# Designing an antibody Fv against ribosomal protein eL31

The target was large ribosomal subunit protein eL31 from Thermococcus gammatolerans.

Target sequence: MPIEPGQEVIFVVPIRKIKKRVPRWKRAPRAAKFVREWIARHAKAEEVKLEPAVNEKLWERGAEKPPNKLRVKVVVEVVDGKRVAKVSLA

Starting Fv, numbered sequentially along each chain: VH: QVQLVQSGAEVKKPGSSVKVSCKASGYTFDSPDSSWVRQAPGQGLEYLGYIISSLGLTNYNDKFKGRVTITADKSTSTAYMELSSLRSEDTAVYYCARPASKKTSALMGVWGQGTMVTVSS VL: DVVMTQSPLSLPVTLGQPASISCRSSQSLLGVFGTNQLYWFQQRPGQSPRRLIYKVSNRDSGVPDRFSGSGSGTDFTLKISRVEAEDVGVYYCMQARQTPYTFGQGTKLEIK

Folding the sequences together gives this model.
């Protein structure tokens, strides 16, 4: 189910997967990396841009308690020869 | 700088298929990613689809109802467009187009010379 | 599909005079990263199309500075400040905001 330019797609990113390998105080920063990588694979994007609200949600309970999952809206666009995903809270 | 060389003109019968190749010439940019556009005699430009081979992605204009298939061979920097179930209204010049470089905004920056496909009974 | 409408469809111009081509889209072409996804192509007689301008106003390498693009949203313009003999041909706008990508009908520029 590829996202075409002009379409919006909703994903639920399973963030809890990072808890197995990540120290408590690094969980929020590693969650942001996980979200970008997960979206890149599932949206087939070469770059992923998270809107500020997404990062704020990942950090809202401090570095140790990112949410277990995150519902996001994703749109892709070709920018400078690259397929780039824009990610916002759904 | 990329130069795109397409395969030669073809004359086809209705109901058959045609496969047009598009190969990069030169060595500054050799991605097989390409867009395909056609132009019937005396008419404007019409988008067929594109491929981004590194991502395994294709996009096709639904107007062609699945008659278009676009593929790429990364090892030869060659893209292909196949149009099946040919009709007389598919008579057109078929163009491939690619990004000029990763630094330039991407769509259709370099065009092939065109391939005339004539469909006649 | 996004419909692209060009005007005029035929544009006779006196050599050395300005020319202006309008392109209107049925929907906004503003992309999610703040740039309008509008392109201009030139097709000289007997040749393949050539991209002139990408994303409204950016000239491609080797395109003379007498060509300029402007506009936003649904209304876009290509201008040639002083038409030269080599400018004869058909000009197309194209939107890439969403698939399928669509072209205007073309504007044939001729020297009077």
């Amino acid at each position: 189910m590829p996202i075409e330019p002009g379409q919006e797609v909703i994903f639920v990113v399973p963030i809890r997967k990072i808890k197995k390998r990540v120290p408590r105080w690094k969980r929020a920063p590693r969650a942001a990396k996980f979200v970008r990588e997960w979206i890149a694979r599932h949206a087939k994007a070469e770059e992923v841009k998270l809107e500020p609200a997404v990062n704020e949600k990942l950090w809202e309970r401090g570095a140790e308690k990112p949410p277990n999952k995150l519902r996001v809206k994703v749109v892709v666009e070709v920018v400078d020869g690259k397929r780039v995903a824009k990610v916002s809270l759904a | 700088q990329v130069q795109l060389v397409q395969s030669g003109a073809e004359v086809k019968k209705p109901g058959s298929s045609v496969k047009v190749s598009c190969k990069a010439s030169g060595y500054t940019f050799d991605s097989p990613d390409s867009s395909w556009v056609r132009q019937a005699p005396g008419q404007g430009l019409e988008y067929l689809g594109y491929i981004i081979s590194s991502l395994g992605l294709t996009n096709y204009n639904d107007k062609f109802k699945g008659r278009v298939t676009i593929t790429a061979d990364k090892s030869t920097s060659t893209a292909y467009m196949e149009l099946s179930s040919l009709r007389s209204e598919d008579t057109a010049v078929y163009y491939c187009a690619r990004p000029a470089s990763k630094k330039t905004s991407a769509l259709m920056g370099v065009w092939g010379q065109g391939t005339m496909v004539t469909v006649s009974s | 599909d996004v419909v692209m409408t060009q005007s005029p469809l035929s544009l006779p111009v006196t050599l050395g005079q300005p020319a202006s081509i309008s392109c209107r889209s049925s929907q906004s072409l503003l992309g999610v990263f703040g740039t309008n996804q509008l392109y201009w192509f030139q097709q000289r007689p007997g040749q393949s199309p050539r991209r002139l301008i990408y994303k409204v106003s950016n000239r491609d390498s080797g395109v003379p500075d007498r060509f300029s693009g402007s506009g936003s949203g649904t209304d876009f313009t290509l201008k040639i400040s002083r038409v030269e003999a080599e400018d004869v041909g058909v000009y197309y706008c194209m939107q890439a905001r969403q698939t399928p990508y669509t072209f205007g009908q073309g504007t044939k520029l001729e020297i009077k």

All structures and outcomes described here were computed, and remain predictions that no measurement has verified.

## The light-chain loops

The first variant changed VL Thr99 to Met. Under this edit, predicted binding was about the same, and the starting design remained the running best. The threonine, in CDR-L3, had hydrogen-bonded to target Glu4, whereas methionine found no lasting partner. The binder shifted, losing a bond from VH Asn59 to target Glu4 but gaining bonds to target Glu46 and Asp80, so gains and losses may have cancelled.

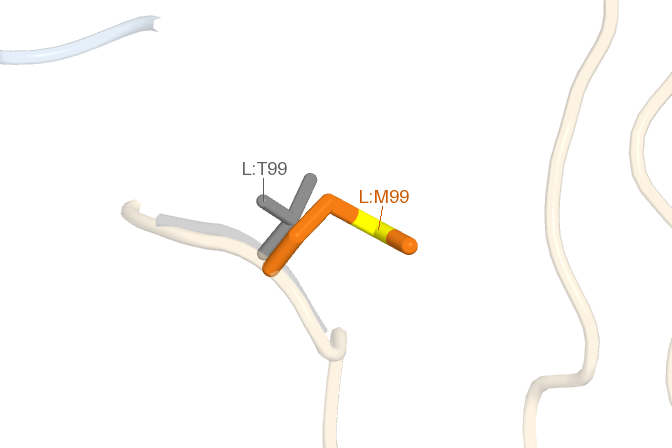
VL Thr99 to Met, with the old binder overlaid on the new pose, the old side chain gray and the new orange; target residues, elsewhere blue, are too distant to appear. Throughout, dashed lines are the polar contacts of just the one model drawn; the text goes by what most predictions agree on, which may be fewer bonds.

The next variant combined VL Val32 to Ile with VL Arg97 to Leu. By the model's reckoning it was a stronger binder, and it became the running best. In CDR-L1, isoleucine lay against target Val75, Glu77 and Lys86 as valine had, offering a little more hydrocarbon, though the backbone bond to Lys86 disappeared. The pose shifted, and VL residue 97 went from grazing target Pro5 and Gly6 to grazing Glu77. Either edit could have supplied the gain.

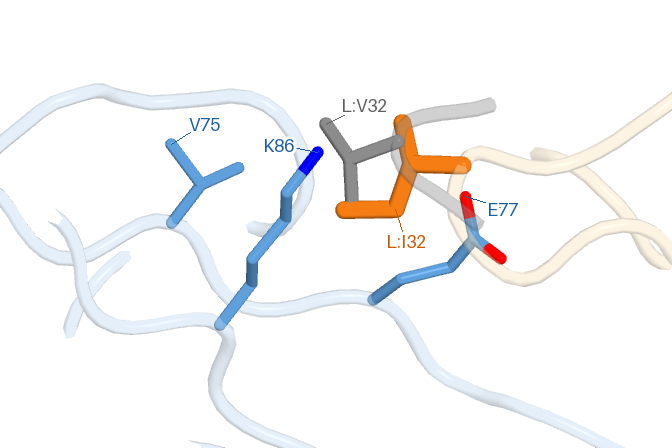
VL Val32 to Ile beside target Val75, Glu77 and Lys86.

VL Gly31 to Arg was then paired with VL Leu97 to His. The model reported greatly impaired binding. Both original residues had lain at the fringe of target Glu77, but the variant could not be placed reliably. Although arginine might seem suited to a nearby glutamate, replacing glycine also adds bulk and restricts the backbone. That cost could not be separated from the effect of the histidine.

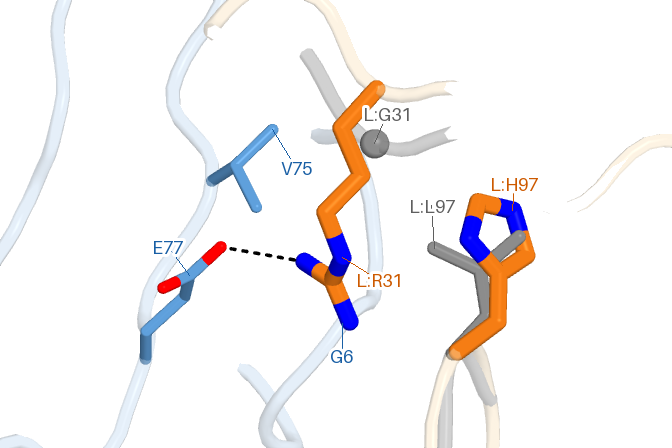
VL Gly31 to Arg and Leu97 to His near target Gly6, Val75 and Glu77, with the old binder overlaid on the new pose.

A single edit in CDR-L2, VL Lys55 to Leu, rendered the modelled binder far stickier toward the target, and was carried forward. Lysine had only brushed target Asp80, forming no salt bridge despite its opposite charge. Leucine settled against that aspartate. A nonpolar side chain that fitted the space was probably worth more than a flexible, charged one that never paired up.

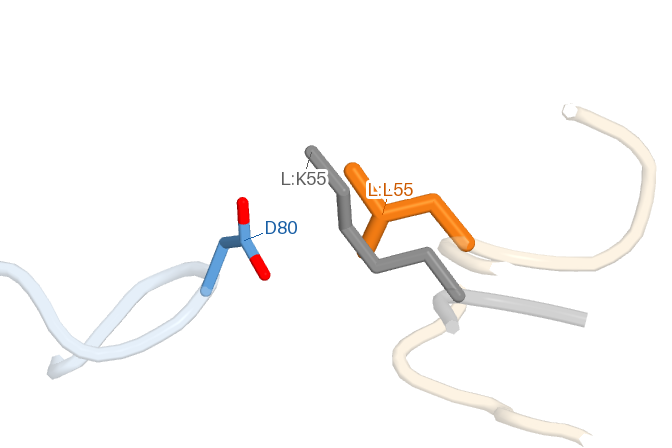
VL Lys55 to Leu beside target Asp80.

## Around the target's Asp80 loop

The variant with VH Ala106 to Arg and VL Gly31 to His frankly looked like a large step backward in the prediction. In CDR-H3, arginine preserved alanine's backbone bond to target Asp80 and its contact with Lys82, and added a salt bridge to target Glu46. Histidine leaned on target Glu77 and Val79. Elsewhere, VH Leu55 lost its backbone bond to target Lys44, but the contacts did not explain so large a decline.

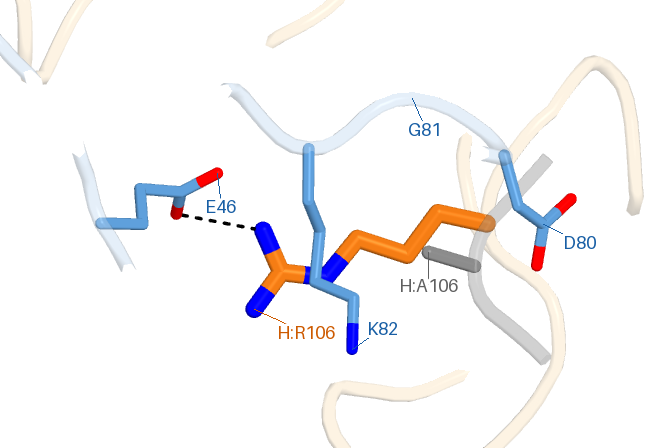
VH Ala106 to Arg among target Glu46, Asp80, Gly81 and Lys82.

VH Leu107 to Pro came together with the reversion of VL Leu55 to Lys. Under these edits, predicted binding was far worse. Both leucines had rested on target Asp80, and no dependable pose remained without them. The reversion undid a large earlier gain and may have sufficed alone. Proline, which lacks an amide hydrogen and constrains its loop, may also have disrupted the backbone bond from VH residue 107 to that aspartate.

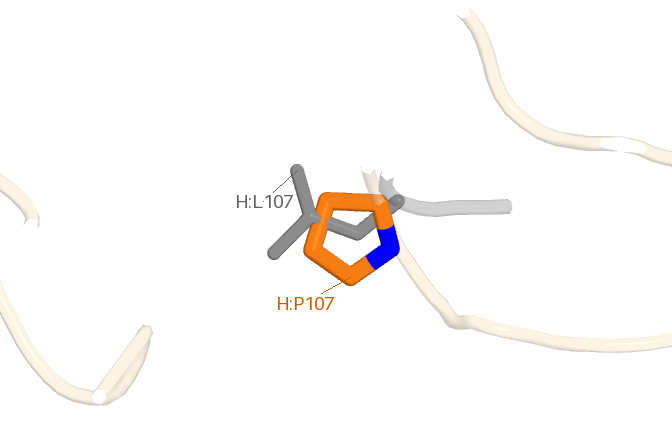
VH Leu107 to Pro, with the old binder overlaid on the new pose and no target residue near enough to draw.

Another variant changed VH Thr104 to Tyr and VL Ala96 to Leu. The model judged it a much weaker binder than the running best. Tyrosine reached target Asp80, where threonine had made no stable contact, while leucine, like alanine, stayed peripheral. CDR-H3 formed new hydrogen bonds, but VH Leu107 lost its backbone bond to target Asp80. The added bulk may have pushed the loop into a less favorable arrangement.

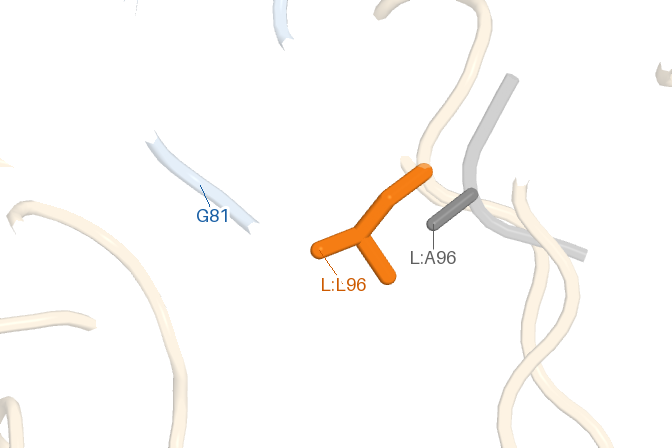
VL Ala96 to Leu beside target Gly81.

For VH Asp33 to Ile with VL Gln98 to Arg, the model returned slightly improved binding, and both edits entered the running best. The aspartate, in CDR-H1, had sat close to the similarly charged target Glu46. Isoleucine removed that pairing and packed against target Gly81. VL residue 98 had no persistent contact before or after. Relief of repulsion was a plausible explanation, although neither edit was tested alone.

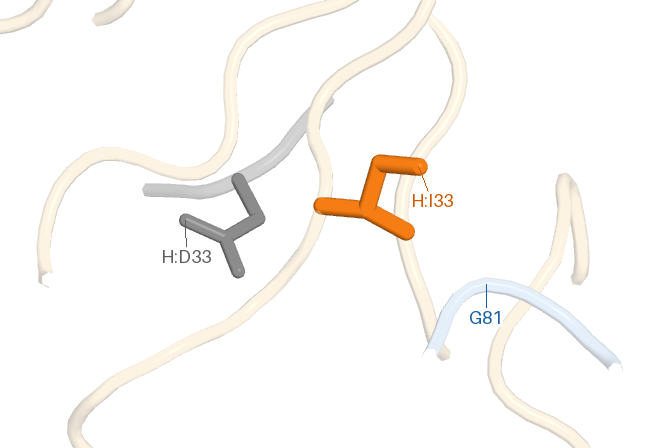
VH Asp33 to Ile beside target Gly81.

Changing VH Ser105 to Arg and VL Gln37 to Tyr left the modelled binder far less sticky. Serine had hydrogen-bonded to target Asp80, and glutamine to the backbone of target Val78 and Asp80. Arginine instead lay along target Asp80 and Gly81, making a backbone bond to the latter, while tyrosine bonded to target Glu77. VH Leu107 also lost its bond to target Asp80. The new contacts apparently could not replace the network around that aspartate.

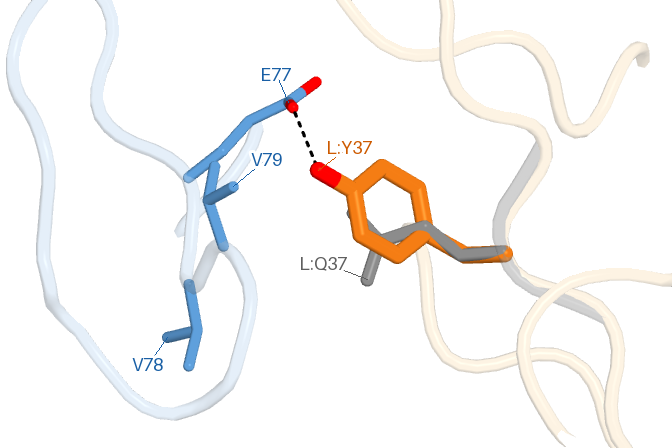
VL Gln37 to Tyr near target Glu77, Val78 and Val79, with the old binder overlaid on the new pose.

## The target's strands and adjoining loops

In CDR-L1, VL Phe33 to Gln looked like a major setback for predicted binding. Phenylalanine had covered a strand surface formed by target Lys49, Glu77, Val79, Val84 and Lys86. With glutamine, the model found no convincing placement. The valines and the hydrocarbon stems of the charged residues probably made a greasy patch that a polar amide covered poorly.

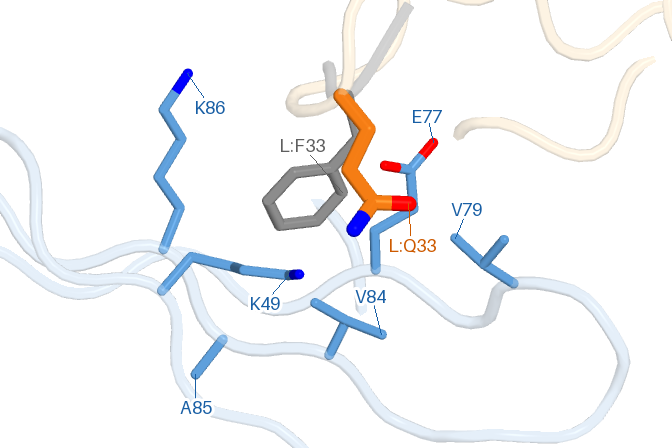
VL Phe33 to Gln with target Lys49, Glu77, Val79, Val84, Ala85 and Lys86.

The next variant changed VH Ser105 to Lys and VH Leu107 to Arg. With these edits, computed binding was far worse. Both original residues had hydrogen-bonded to target Asp80, and leucine had also packed against it and target Gly81. The variant had no trustworthy pose to inspect. Long, positively charged side chains may have been hard to accommodate here, even beside an acidic residue.

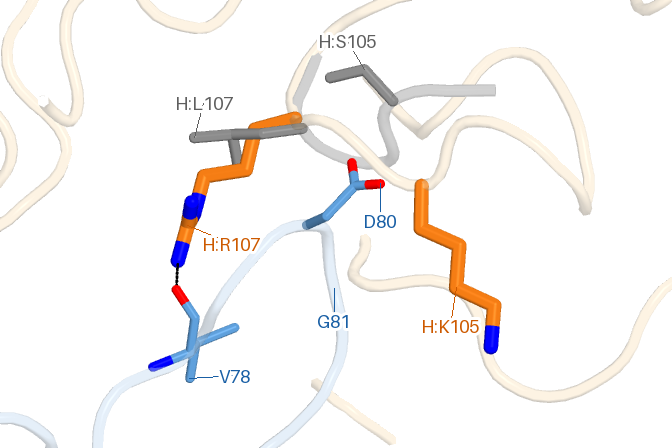
VH Ser105 to Lys and Leu107 to Arg near target Val78, Asp80 and Gly81, with the old binder overlaid on the new pose.

The VL Leu97 to Tyr variant was, by the model's estimate, a weaker binder than the running best. Leucine had skimmed target Glu77, whereas the larger tyrosine held no steady contact. VL Gln37 gained a hydrogen bond to target Glu77, and VL Tyr39 gained packing against target Asp80. These changes offered no clear explanation for the decline.

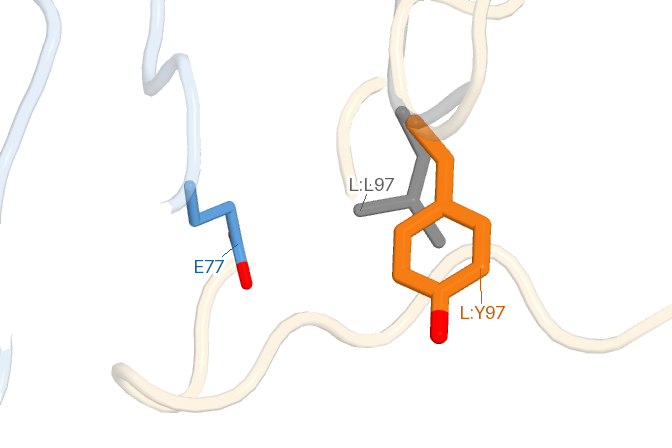
VL Leu97 to Tyr beside target Glu77.

For VH Ile33 to Met with VH Leu55 to Gln, the model indicated impaired binding. Methionine retained isoleucine's contact with target Gly81. In CDR-H2, leucine had spanned target Lys44, Glu46 and Arg83, but glutamine touched only Lys44. The reduced coverage may have mattered, even though VH Ile52 picked up a contact with target Arg83. This pair alone could not establish which edit was responsible.

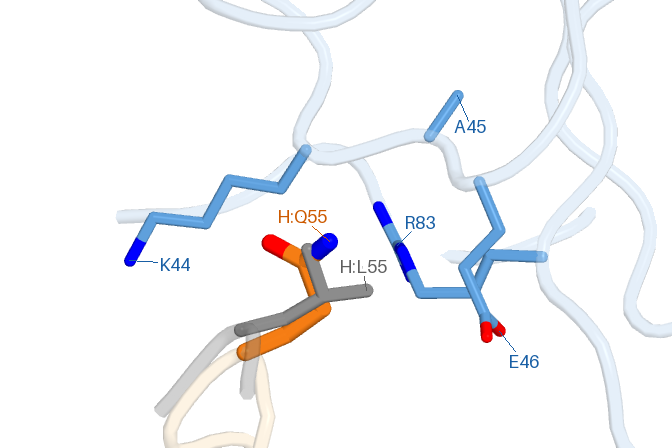
VH Leu55 to Gln, from the paired edits, with target Lys44, Ala45, Glu46 and Arg83.

In CDR-L3, VL Ala96 to Trp made the binder less sticky in the prediction. Alanine had made glancing contact with target Val78, and the much larger tryptophan merely grazed target Val78 and Gly81. VH Leu55 lost its packing against target Lys44, and VH Leu107 its backbone bond to target Asp80. That bond had also vanished in the variant containing VL Leu96, suggesting that bulk here disturbed CDR-H3.

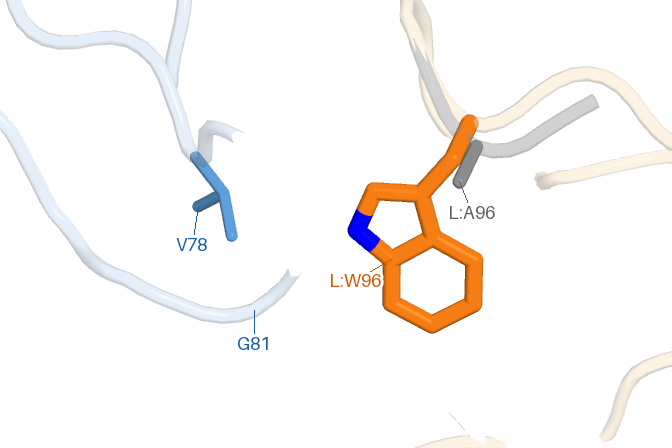
VL Ala96 to Trp beside target Val78 and Gly81.

The VL Phe33 to Met variant looked like a wash in the model, so phenylalanine stayed. Methionine gave up target Lys49 but still covered target Glu77, Val79, Val84 and Lys86, adding contact with Ala85 and a backbone bond to Glu77. Set beside the glutamine result, this suggested that the position needed a sizeable hydrophobic side chain, which did not have to be aromatic.

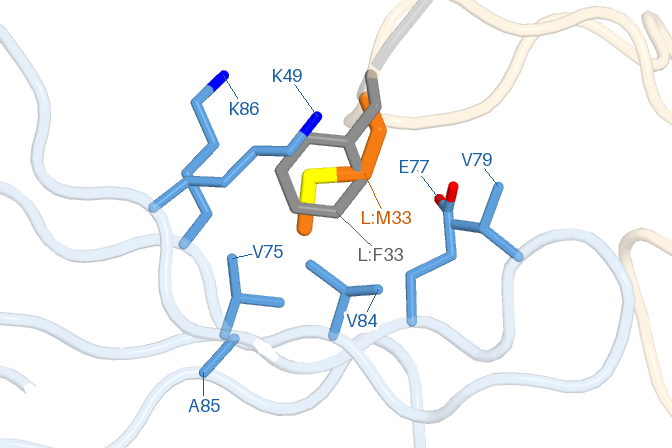
VL Phe33 to Met with target Lys49, Val75, Glu77, Val79, Val84, Ala85 and Lys86.

## CDR-H2 and the other contact loops

VH Leu55 to Gln was next made alone. Under this edit, predicted binding was far worse. Leucine's packing across target Lys44, Glu46 and Arg83 gave way to an uncertain pose. Although those residues are charged, their aliphatic stems seemed to favor a nonpolar partner. The result implicated glutamine in the earlier pairing with VH Met33, though why that pair suffered less was unclear.

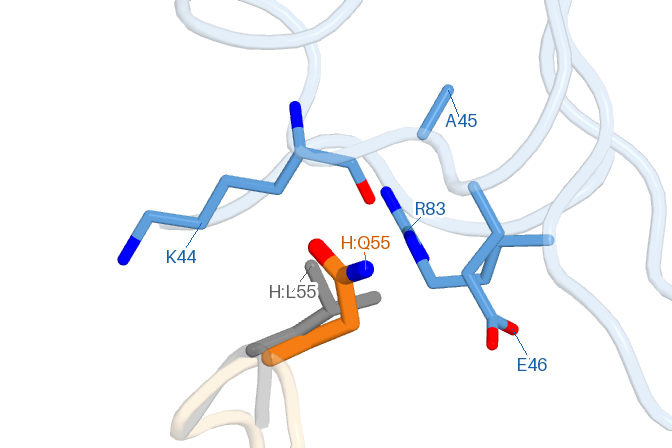
VH Leu55 to Gln with target Lys44, Ala45, Glu46 and Arg83.

VH Leu57 to Ile was combined with VH Thr104 to Asn. The model rated this variant a weaker binder than the running best. Isoleucine met the same target residues as leucine, Pro2, Lys44 and Arg83, and VH residue 104 still lacked a stable contact. However, VL Gln37 lost its bonds to the backbone of target Val78 and Asp80, and VH Leu107 its bond to Asp80. These modest edits may therefore have acted indirectly.

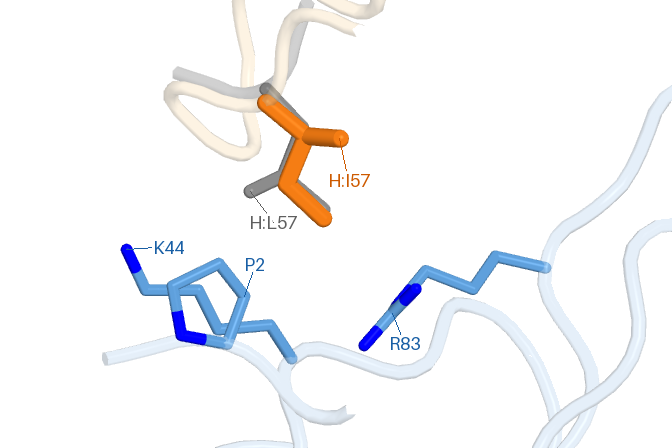
VH Leu57 to Ile beside target Pro2, Lys44 and Arg83.

For VH Leu55 to Lys with VL Tyr101 to Phe, the computed result was severely impaired binding. No reliable pose emerged. Lysine put a positive charge where leucine had lain against target Lys44, Glu46 and Arg83, and the outcome agreed with a nonpolar preference there. The tyrosine had only brushed target Val78, but losing its hydroxyl could also have contributed.

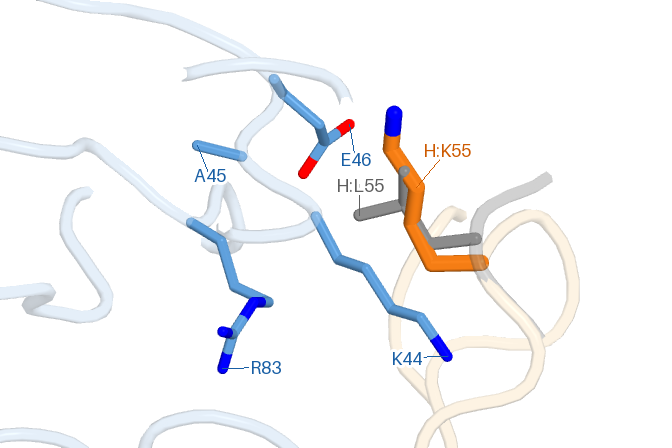
VH Leu55 to Lys with target Lys44, Ala45, Glu46 and Arg83.

Together, VH Ile33 to Ala and VL Ile32 to Pro rendered the modelled binder much less sticky. Its position on the target could not be assigned with confidence. Alanine shortened the side chain that had reached target Gly81. Proline replaced a residue that had packed against target Val75, Glu77 and Lys86 and bonded through its backbone to Glu77. Lost packing, a distorted CDR-L1 or both could have been responsible.

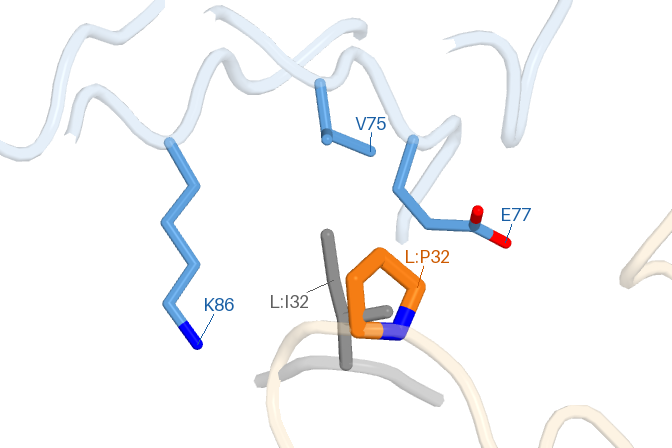
VL Ile32 to Pro beside target Val75, Glu77 and Lys86.

## The interface as a whole

The best design overall carried VH Asp33 to Ile, with VL Val32 to Ile, Lys55 to Leu, Arg97 to Leu and Gln98 to Arg. Its predicted binding was far better than that of the starting design, and its interface was modelled with moderate confidence.

Final sequence: VH: QVQLVQSGAEVKKPGSSVKVSCKASGYTFDSPISSWVRQAPGQGLEYLGYIISSLGLTNYNDKFKGRVTITADKSTSTAYMELSSLRSEDTAVYYCARPASKKTSALMGVWGQGTMVTVSS VL: DVVMTQSPLSLPVTLGQPASISCRSSQSLLGIFGTNQLYWFQQRPGQSPRRLIYLVSNRDSGVPDRFSGSGSGTDFTLKISRVEAEDVGVYYCMQALRTPYTFGQGTKLEIK

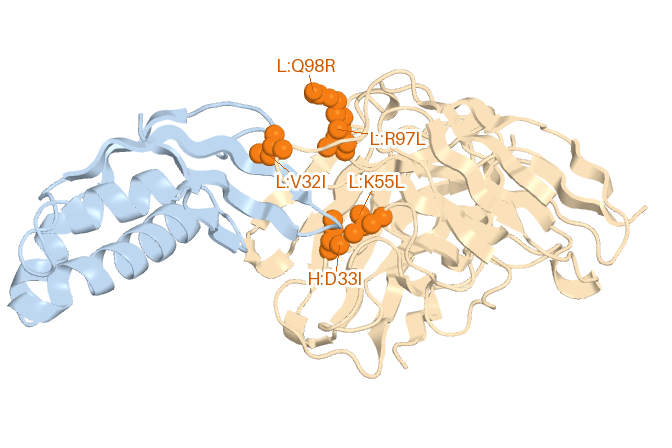
The final complex, with the target pale blue, the binder pale orange and side chains that differ from the start as orange spheres.

The predictions favored a binder that surrounded target Asp80 with uncharged partners. Hydrogen bonds came from VH Ser105, VL Gln37 and VL Tyr39, and from the backbone of VH Ala106 and Leu107. Nonpolar packing on that target loop came from VH Ile33, VH Leu107 and VL Leu55, the last being the only gain traced to a single edit.

Beyond that loop, the predictions favored hydrophobic side chains. VL Ile32 and Phe33 covered the target strands around Glu77 and Lys86, with methionine an acceptable substitute for the phenylalanine. VH Leu55 and Leu57 lay across target Lys44 and Arg83.

The predictions argued against polar replacements for VL Phe33 or VH Leu55, and against bulk at VL position 96 or tyrosine at VL position 97. Less certainly, because the edits came in pairs, they also disfavored proline at backbone-bonding positions and added positive charge at VH positions 105 to 107. Despite its many charged residues, this site appeared to prefer close nonpolar packing and intact hydrogen bonds around target Asp80.